Substitutions in a minibinder against a Streptomyces acetyltransferase

Target sequence: MRDSVRRTVRRSAVLATATAAFAALAAVPAHAATPASLCGSGYTQVDVETLRNSTTALARVHLLYNAATGYNCVVTVHTDATAGFRLPTGAWLTPKGSTTRKDQGLYGSYAGPVRAYAAGRCVSWGGMIEAGVGTYTYTSPWEHCG

Starting binder sequence: QNKPPTFEEYQEYKKLFMKVLAKGGKKKDFLKVLKKIYKENGSEEAKEYYDAVKKDDEPLTKKDQKEIYVAVMNQKAP

Here is the predicted structure of the unmutated complex.
Amino acid sequence: MRDSVRRTVRRSAVLATATAAFAALAAVPAHAATPASLCGSGYTQVDVETLRNSTTALARVHLLYNAATGYNCVVTVHTDATAGFRLPTGAWLTPKGSTTRKDQGLYGSYAGPVRAYAAGRCVSWGGMIEAGVGTYTYTSPWEHCG
Amino acid sequence: QNKPPTFEEYQEYKKLFMKVLAKGGKKKDFLKVLKKIYKENGSEEAKEYYDAVKKDDEPLTKKDQKEIYVAVMNQKAP
């Protein structure tokens, strides 16, 4: 590759690598919201799944439950590595026998909250993030049936 | 003007790029993807890469294409 193209790639790759590699640098203050705060009053975390490549955690998919209302809530939250990057990010939740609730878009911090009544029902929950050329997805089996 | 892609546009560009890689990563096909991005979204970074790659006589490896594509598509929000 010629020096001119290599220099262009290096300058832009450094910017993209710096933003991807140093995402923690830019996003920390803006990231104050927790999964519980995103879902709302009364929600506590009951499960979590990390979306990752071989070296780096890219997002976490959080399943929360509100015992007073019987609702589950799912949020997919960027990690420090991906915070502030506008990336395809998704969260979804399906109580058994009901339709899937889904939030999916080009987001900088999180997808969701997605909420559904699920007391006494199994749920399938999940989320996704795309970063680089990869797509990272989780969808649970039917679980949390109480 | 430099507007971010919509979610649907992002997915379309990725699909087109992955197709380029699957067909051997030909430089001319990759250039078409970069051109589409800058024409539709006004991405100055995509245009800079397009102009630089087009002027270069050297082969452009699949690794180089991935690095350029990521630089163009995975940008930090202002």

The site on the acetyltransferase includes strand residues L87, P88, Q104 to L106, E130 and T135, with loops at G84 to R86 and G132 to V133. The 78-residue binder meets it with helix 1, helix 4 and its terminal loops, and also touches the target's N-terminal stretch. All structures and binding outcomes here are computed, not measured. Each variant is compared with the parent, the best design up to that point.

Binder F7, in helix 1, rests against target P88, Q104 and G105. If you try F to W at position 7, what outcome for binding would you anticipate?

Prediction: An improvement. W7 keeps those contacts and also reaches target L106, so the larger ring probably covers this patch more fully. Elsewhere, binder Y69 meets target V133, while binder Q11 and Y49 lose hydrogen bonds. This variant becomes the parent.

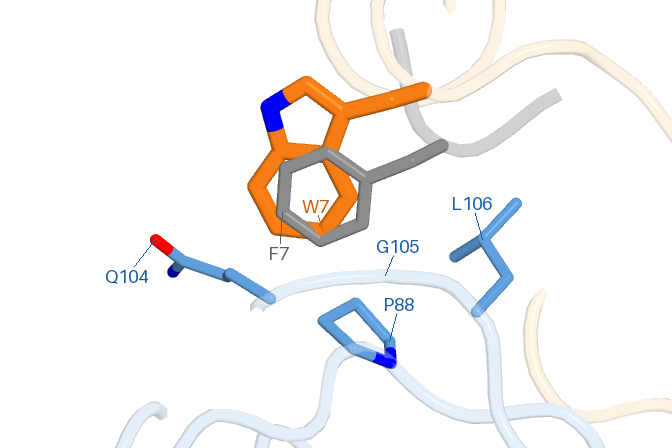
F to W at position 7, with the old side chain gray, the new one orange, and target P88, Q104, G105 and L106 blue. In every panel, a dashed line is a polar contact in that particular model; only those that persist from model to model count as bonds in the text.

Binder A77, in the C-terminal loop, touches target R86 and forms a backbone-to-backbone hydrogen bond with target G84. What does A to V at position 77 do to binding?

Prediction: It enhances modelled binding. V77 retains both interactions and now also packs against target G84. The branched side chain may fill space that alanine leaves empty. The substitution is carried forward.

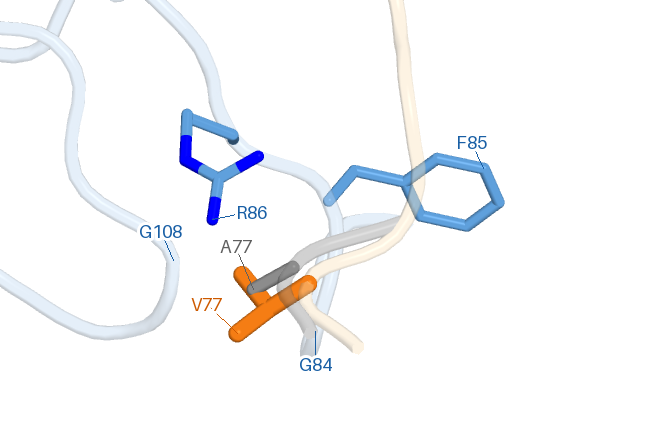
A to V at position 77, with target G84, F85, R86 and G108.

Binder V77 now lies against target G84 and R86, with its backbone bonded to G84. What does V to Y at position 77 do to the interaction?

Prediction: It loosens the computed interaction. Y77 touches target R86 but loses G84, hydrogen bond included. Among other shifts, binder K14 and K66 let go of target T135 and V133, respectively. The ring is probably too bulky for the backbones to stay paired. The parent keeps V77.

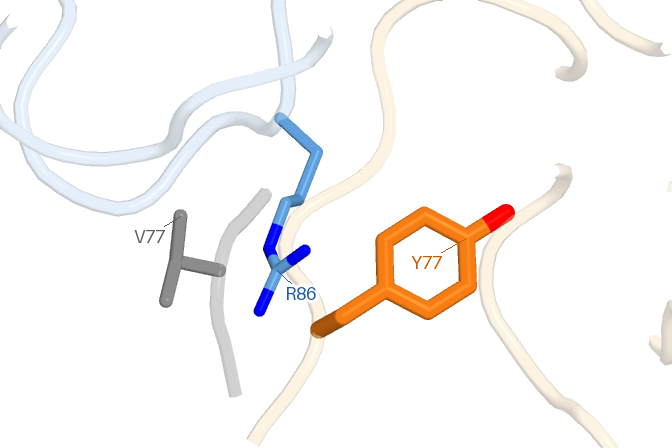
V to Y at position 77, with target R86 and the old binder overlaid on the new pose.

Binder I68, in helix 4, touches target V9 in the starting design but has no consistent partner in the parent. What would you anticipate from I to R at position 68?

Prediction: A large decline in expected binding. The variant cannot be placed reliably on the target, so no contacts explain the result. One possibility is that isoleucine supports the binder's own hydrophobic packing, which a long, charged side chain would disrupt. I68 stays.

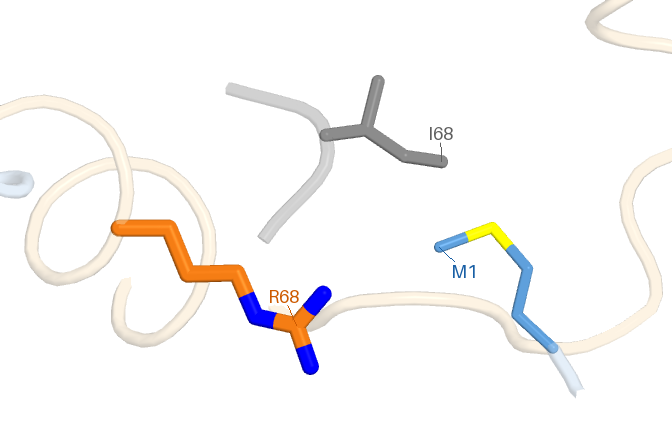
I to R at position 68, with target M1 and the variant overlaid on the parent's pose.

Binder N74, in the loop after helix 4, touches target L87 and hydrogen-bonds to the backbone of target G132. How does N to V at position 74 affect binding?

Prediction: It impairs modelled binding. V74 contacts target F85 and L87, but its side chain cannot form the hydrogen bond, and binder Y69 leaves target V133. Nonpolar contact seems a poor replacement for that polar anchor. The parent retains N74.

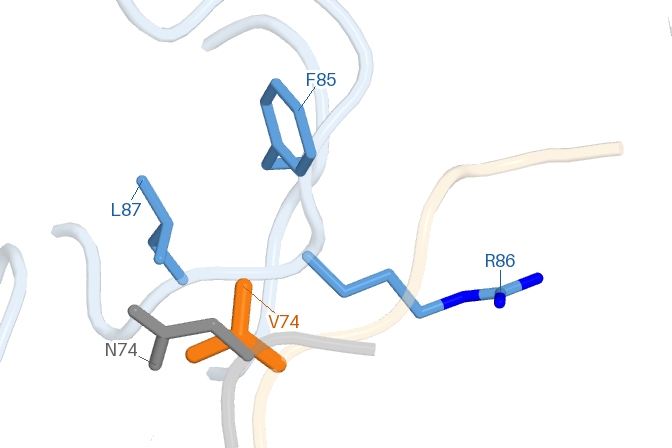
N to V at position 74, with target F85, R86 and L87 and the old binder overlaid on the new pose.

Binder Y69, in helix 4, leans on target V133. What does Y to L at position 69 do to the interaction?

Prediction: It greatly loosens the computed interaction. L69 finds no lasting contact, and binder N74 loses its bond to target G132. New hydrogen bonds from binder Y10 and Y49 do not compensate. Tyrosine's reach may help seat this region against the target loop. Y69 remains.

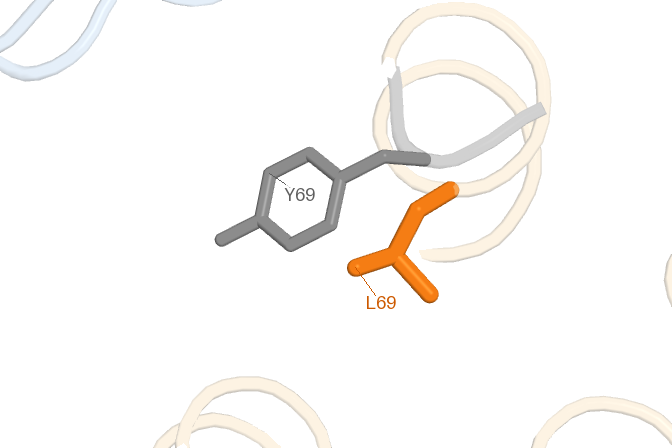
Y to L at position 69, with the old binder overlaid on the new pose and no target residue near enough to draw.

Binder W7 covers target P88, Q104, G105 and L106. If you try W to H at position 7, what would you expect?

Prediction: A steep decline in modelled binding, with no dependable bound arrangement. Histidine is smaller and more polar than either tryptophan or phenylalanine, which suggests that this patch needs a broad hydrophobic ring. The parent keeps W7.

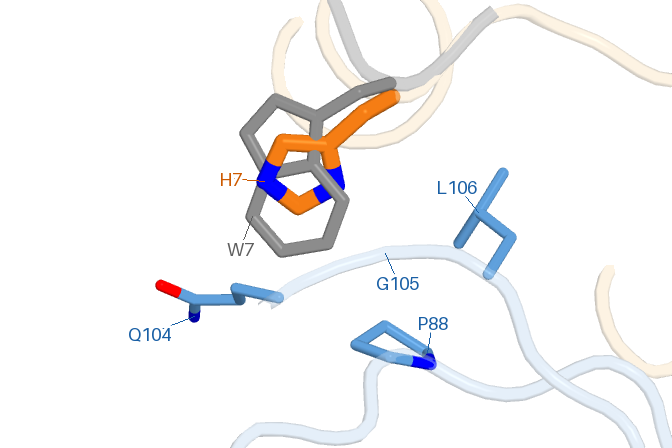
W to H at position 7, with target P88, Q104, G105 and L106 and the variant overlaid on the parent's pose.

Binder P5, in the loop before helix 1, only grazes target L106. What does P to F at position 5 do to binding?

Prediction: It enhances computed binding, though the contacts do not explain why. F5 also just brushes target L106, and binder K14 loses its packing against target E130 and its hydrogen bond to target T135. This variant, carrying F5, W7 and V77, becomes the parent.

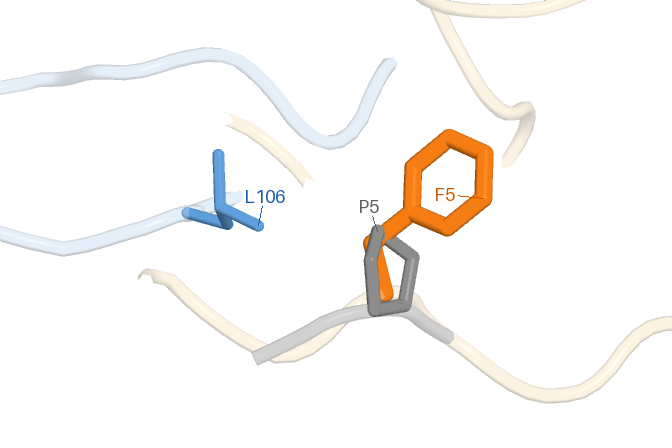
P to F at position 5, with target L106.

Binder E48, in helix 3, forms a salt bridge with target R11 in the starting design but has no stable contact in the parent. What does E to K at position 48 do to the interaction?

Prediction: Nothing notable; the modelled interaction holds. K48 has no regular partner either, which probably explains why reversing the charge matters so little. The parent is unchanged.

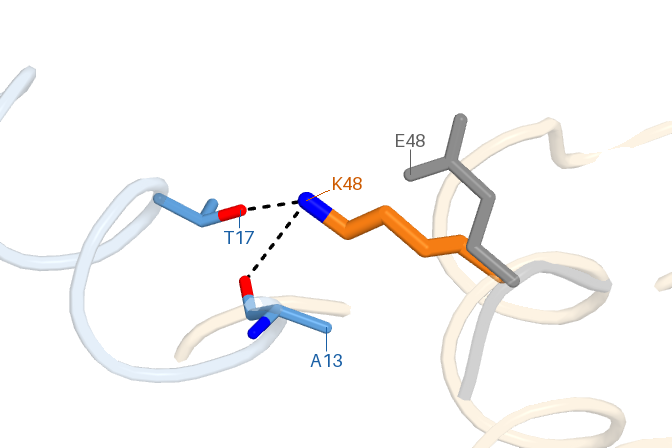
E to K at position 48, with target A13 and T17 and the old binder overlaid on the new pose.

Binder Y10, in helix 1, sits against target P88 and L106 and hydrogen-bonds to target E130. What outcome would you anticipate for Y to G at position 10?

Prediction: A large decline in expected binding, with no trustworthy placement on the target. Glycine removes both the ring and its hydroxyl, and it may also destabilize the helix that presents binder W7. This variant cannot separate those effects. Y10 stays.

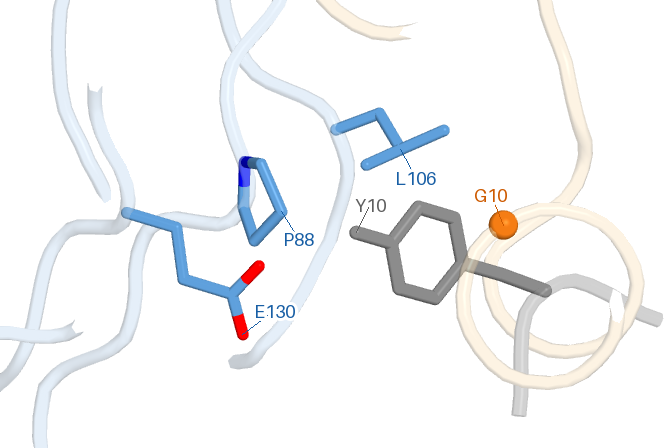
Y to G at position 10, with target P88, L106 and E130.

Binder K55, in helix 3, makes no sustained contact with the target. How does K to A at position 55 affect binding?

Prediction: It leaves computed binding about the same. A55 likewise has no steady partner, so the lysine probably contributes little to the interface. The substitution is not adopted.

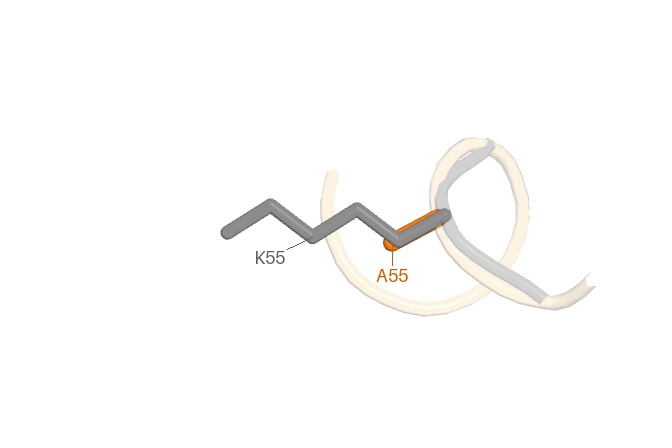
K to A at position 55, with the old binder overlaid on the new pose and no target residue near enough to draw.

Binder A71, in helix 4, touches target S12 in the starting design but has no persistent contact in the parent. What does A to G at position 71 do to the interaction?

Prediction: Very little; the interaction is expected to hold. G71 gains no partner. Binder E48, A52 and D56 pick up contacts with target S12, T8 and V5, respectively, apparently without net benefit. The parent keeps A71.

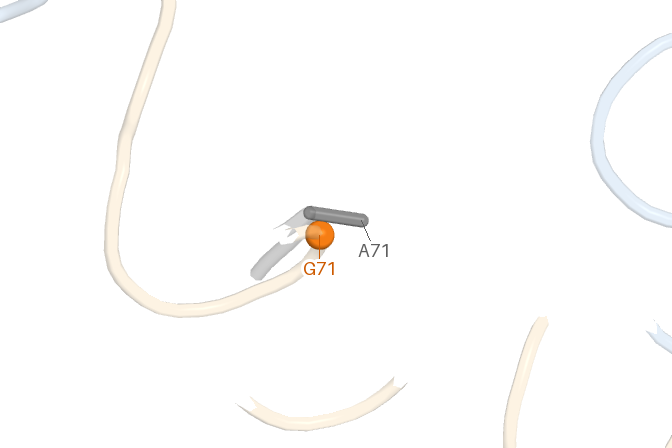
A to G at position 71, with the old binder overlaid on the new pose and no target residue near enough to draw.

Binder D64, in helix 4, forms a salt bridge with target R2. If you try D to E at position 64, what would you anticipate?

Prediction: Essentially no change in modelled binding. E64 makes the same salt bridge, presumably because the flexible arginine accommodates either length of acid. D64 remains.

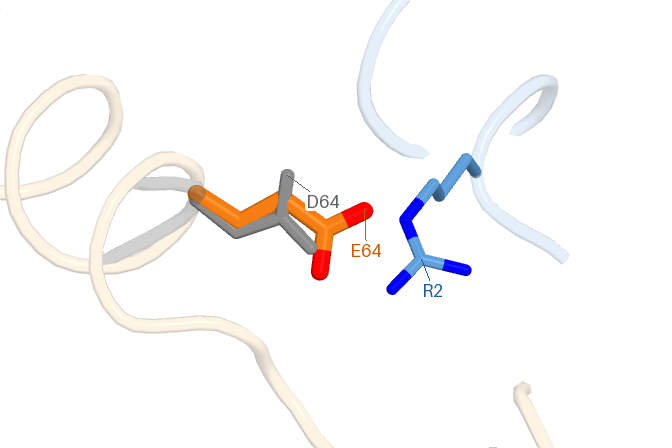
D to E at position 64, with target R2 and the old binder overlaid on the new pose.

Binder D56, in the loop after helix 3, makes only glancing contact with target R2. What does D to E at position 56 do to binding?

Prediction: It leaves expected binding essentially unchanged. E56 touches target M1 and hydrogen-bonds to target S4, while binder K14 regains packing against target E130. Extra contacts at the target's N-terminus again seem to add little. The parent stands.

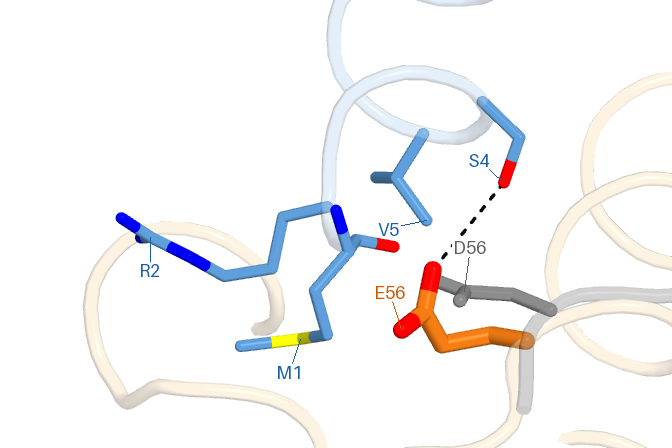
D to E at position 56, with target M1, R2, S4 and V5 and the old binder overlaid on the new pose.

Binder Y69 rests on target V133 in the current parent too. What does Y to H at position 69 do to the interaction?

Prediction: It sharply loosens the modelled interaction. H69 still touches target V133, and binder K14 regains its bond to target T135. As with leucine, however, binder N74 loses its bond to target G132. Touching V133 is apparently not enough, and the full tyrosine may be needed to position the neighboring binder loop. Y69 is kept.

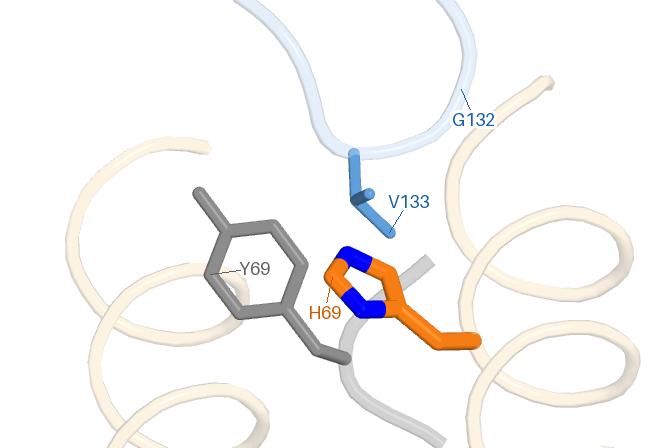
Y to H at position 69, with target G132 and V133.

Binder K66, in helix 4, also lies against target V133. What would you expect from K to R at position 66?

Prediction: Essentially no change in computed binding. R66 preserves the contact, probably because both side chains offer a similar hydrocarbon stem. The parent retains K66.

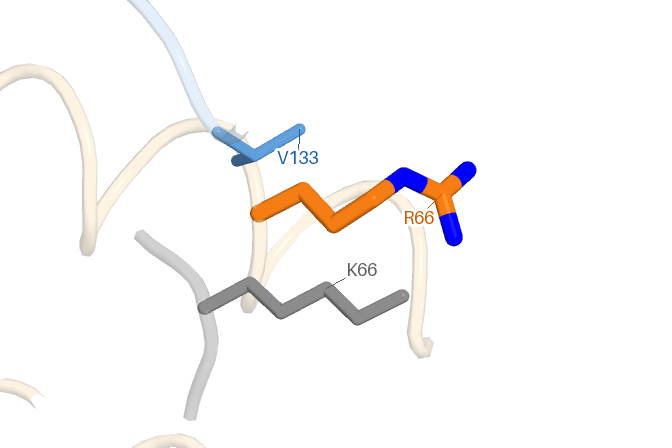
K to R at position 66, with target V133.

Binder V77 contacts target G84 and R86 and pairs its backbone with G84. How does V to L at position 77 affect binding?

Prediction: It leaves modelled binding about level. L77 keeps the packing and the backbone hydrogen bond, suggesting room for a somewhat larger aliphatic group, though not for tyrosine. V77 stays.

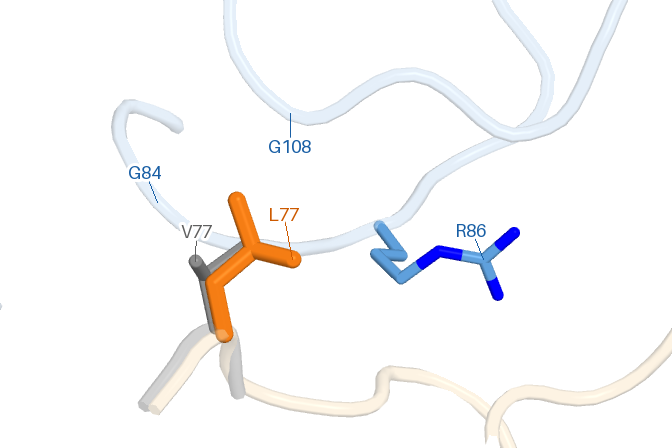
V to L at position 77, with target G84, R86 and G108 and the old binder overlaid on the new pose.

The best design overall combines P to F at position 5, F to W at position 7 and A to V at position 77. It is predicted to bind far better than the starting design, with a confidently modelled interface.

Final binder sequence: QNKPFTWEEYQEYKKLFMKVLAKGGKKKDFLKVLKKIYKENGSEEAKEYYDAVKKDDEPLTKKDQKEIYVAVMNQKVP

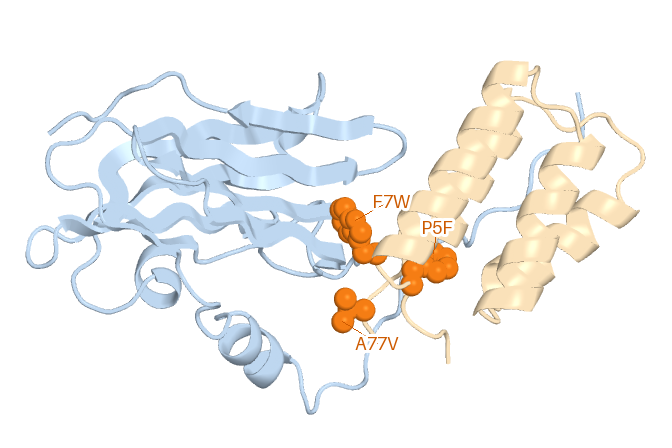
The final complex, with the target pale blue, the binder pale orange and the side chains that differ from the start as orange spheres.

What does this target want from a binder? The predictions favor large aromatics on helix 1 over target P88 and L106: tryptophan at binder position 7 and tyrosine at 10, with binder Y10 and K14 engaging target E130. They also favor phenylalanine over proline at position 5, for unclear reasons. At the target's G132 and V133 loop, they favor tyrosine at binder position 69 and a hydrogen-bonding asparagine at 74, which appear to support each other. Binder Q75 to V77 run along target G84 to R86 through backbone hydrogen bonds, and a medium aliphatic side chain, valine or leucine, suits position 77.

The substitutions tried at binder positions 48, 55, 56, 64, 66 and 71 make little predicted difference. The predictions argue against histidine at 7, glycine at 10, leucine or histidine at 69, valine at 74 and tyrosine at 77. They also strongly disfavor arginine at 68, even though the isoleucine there has no lasting contact with the target.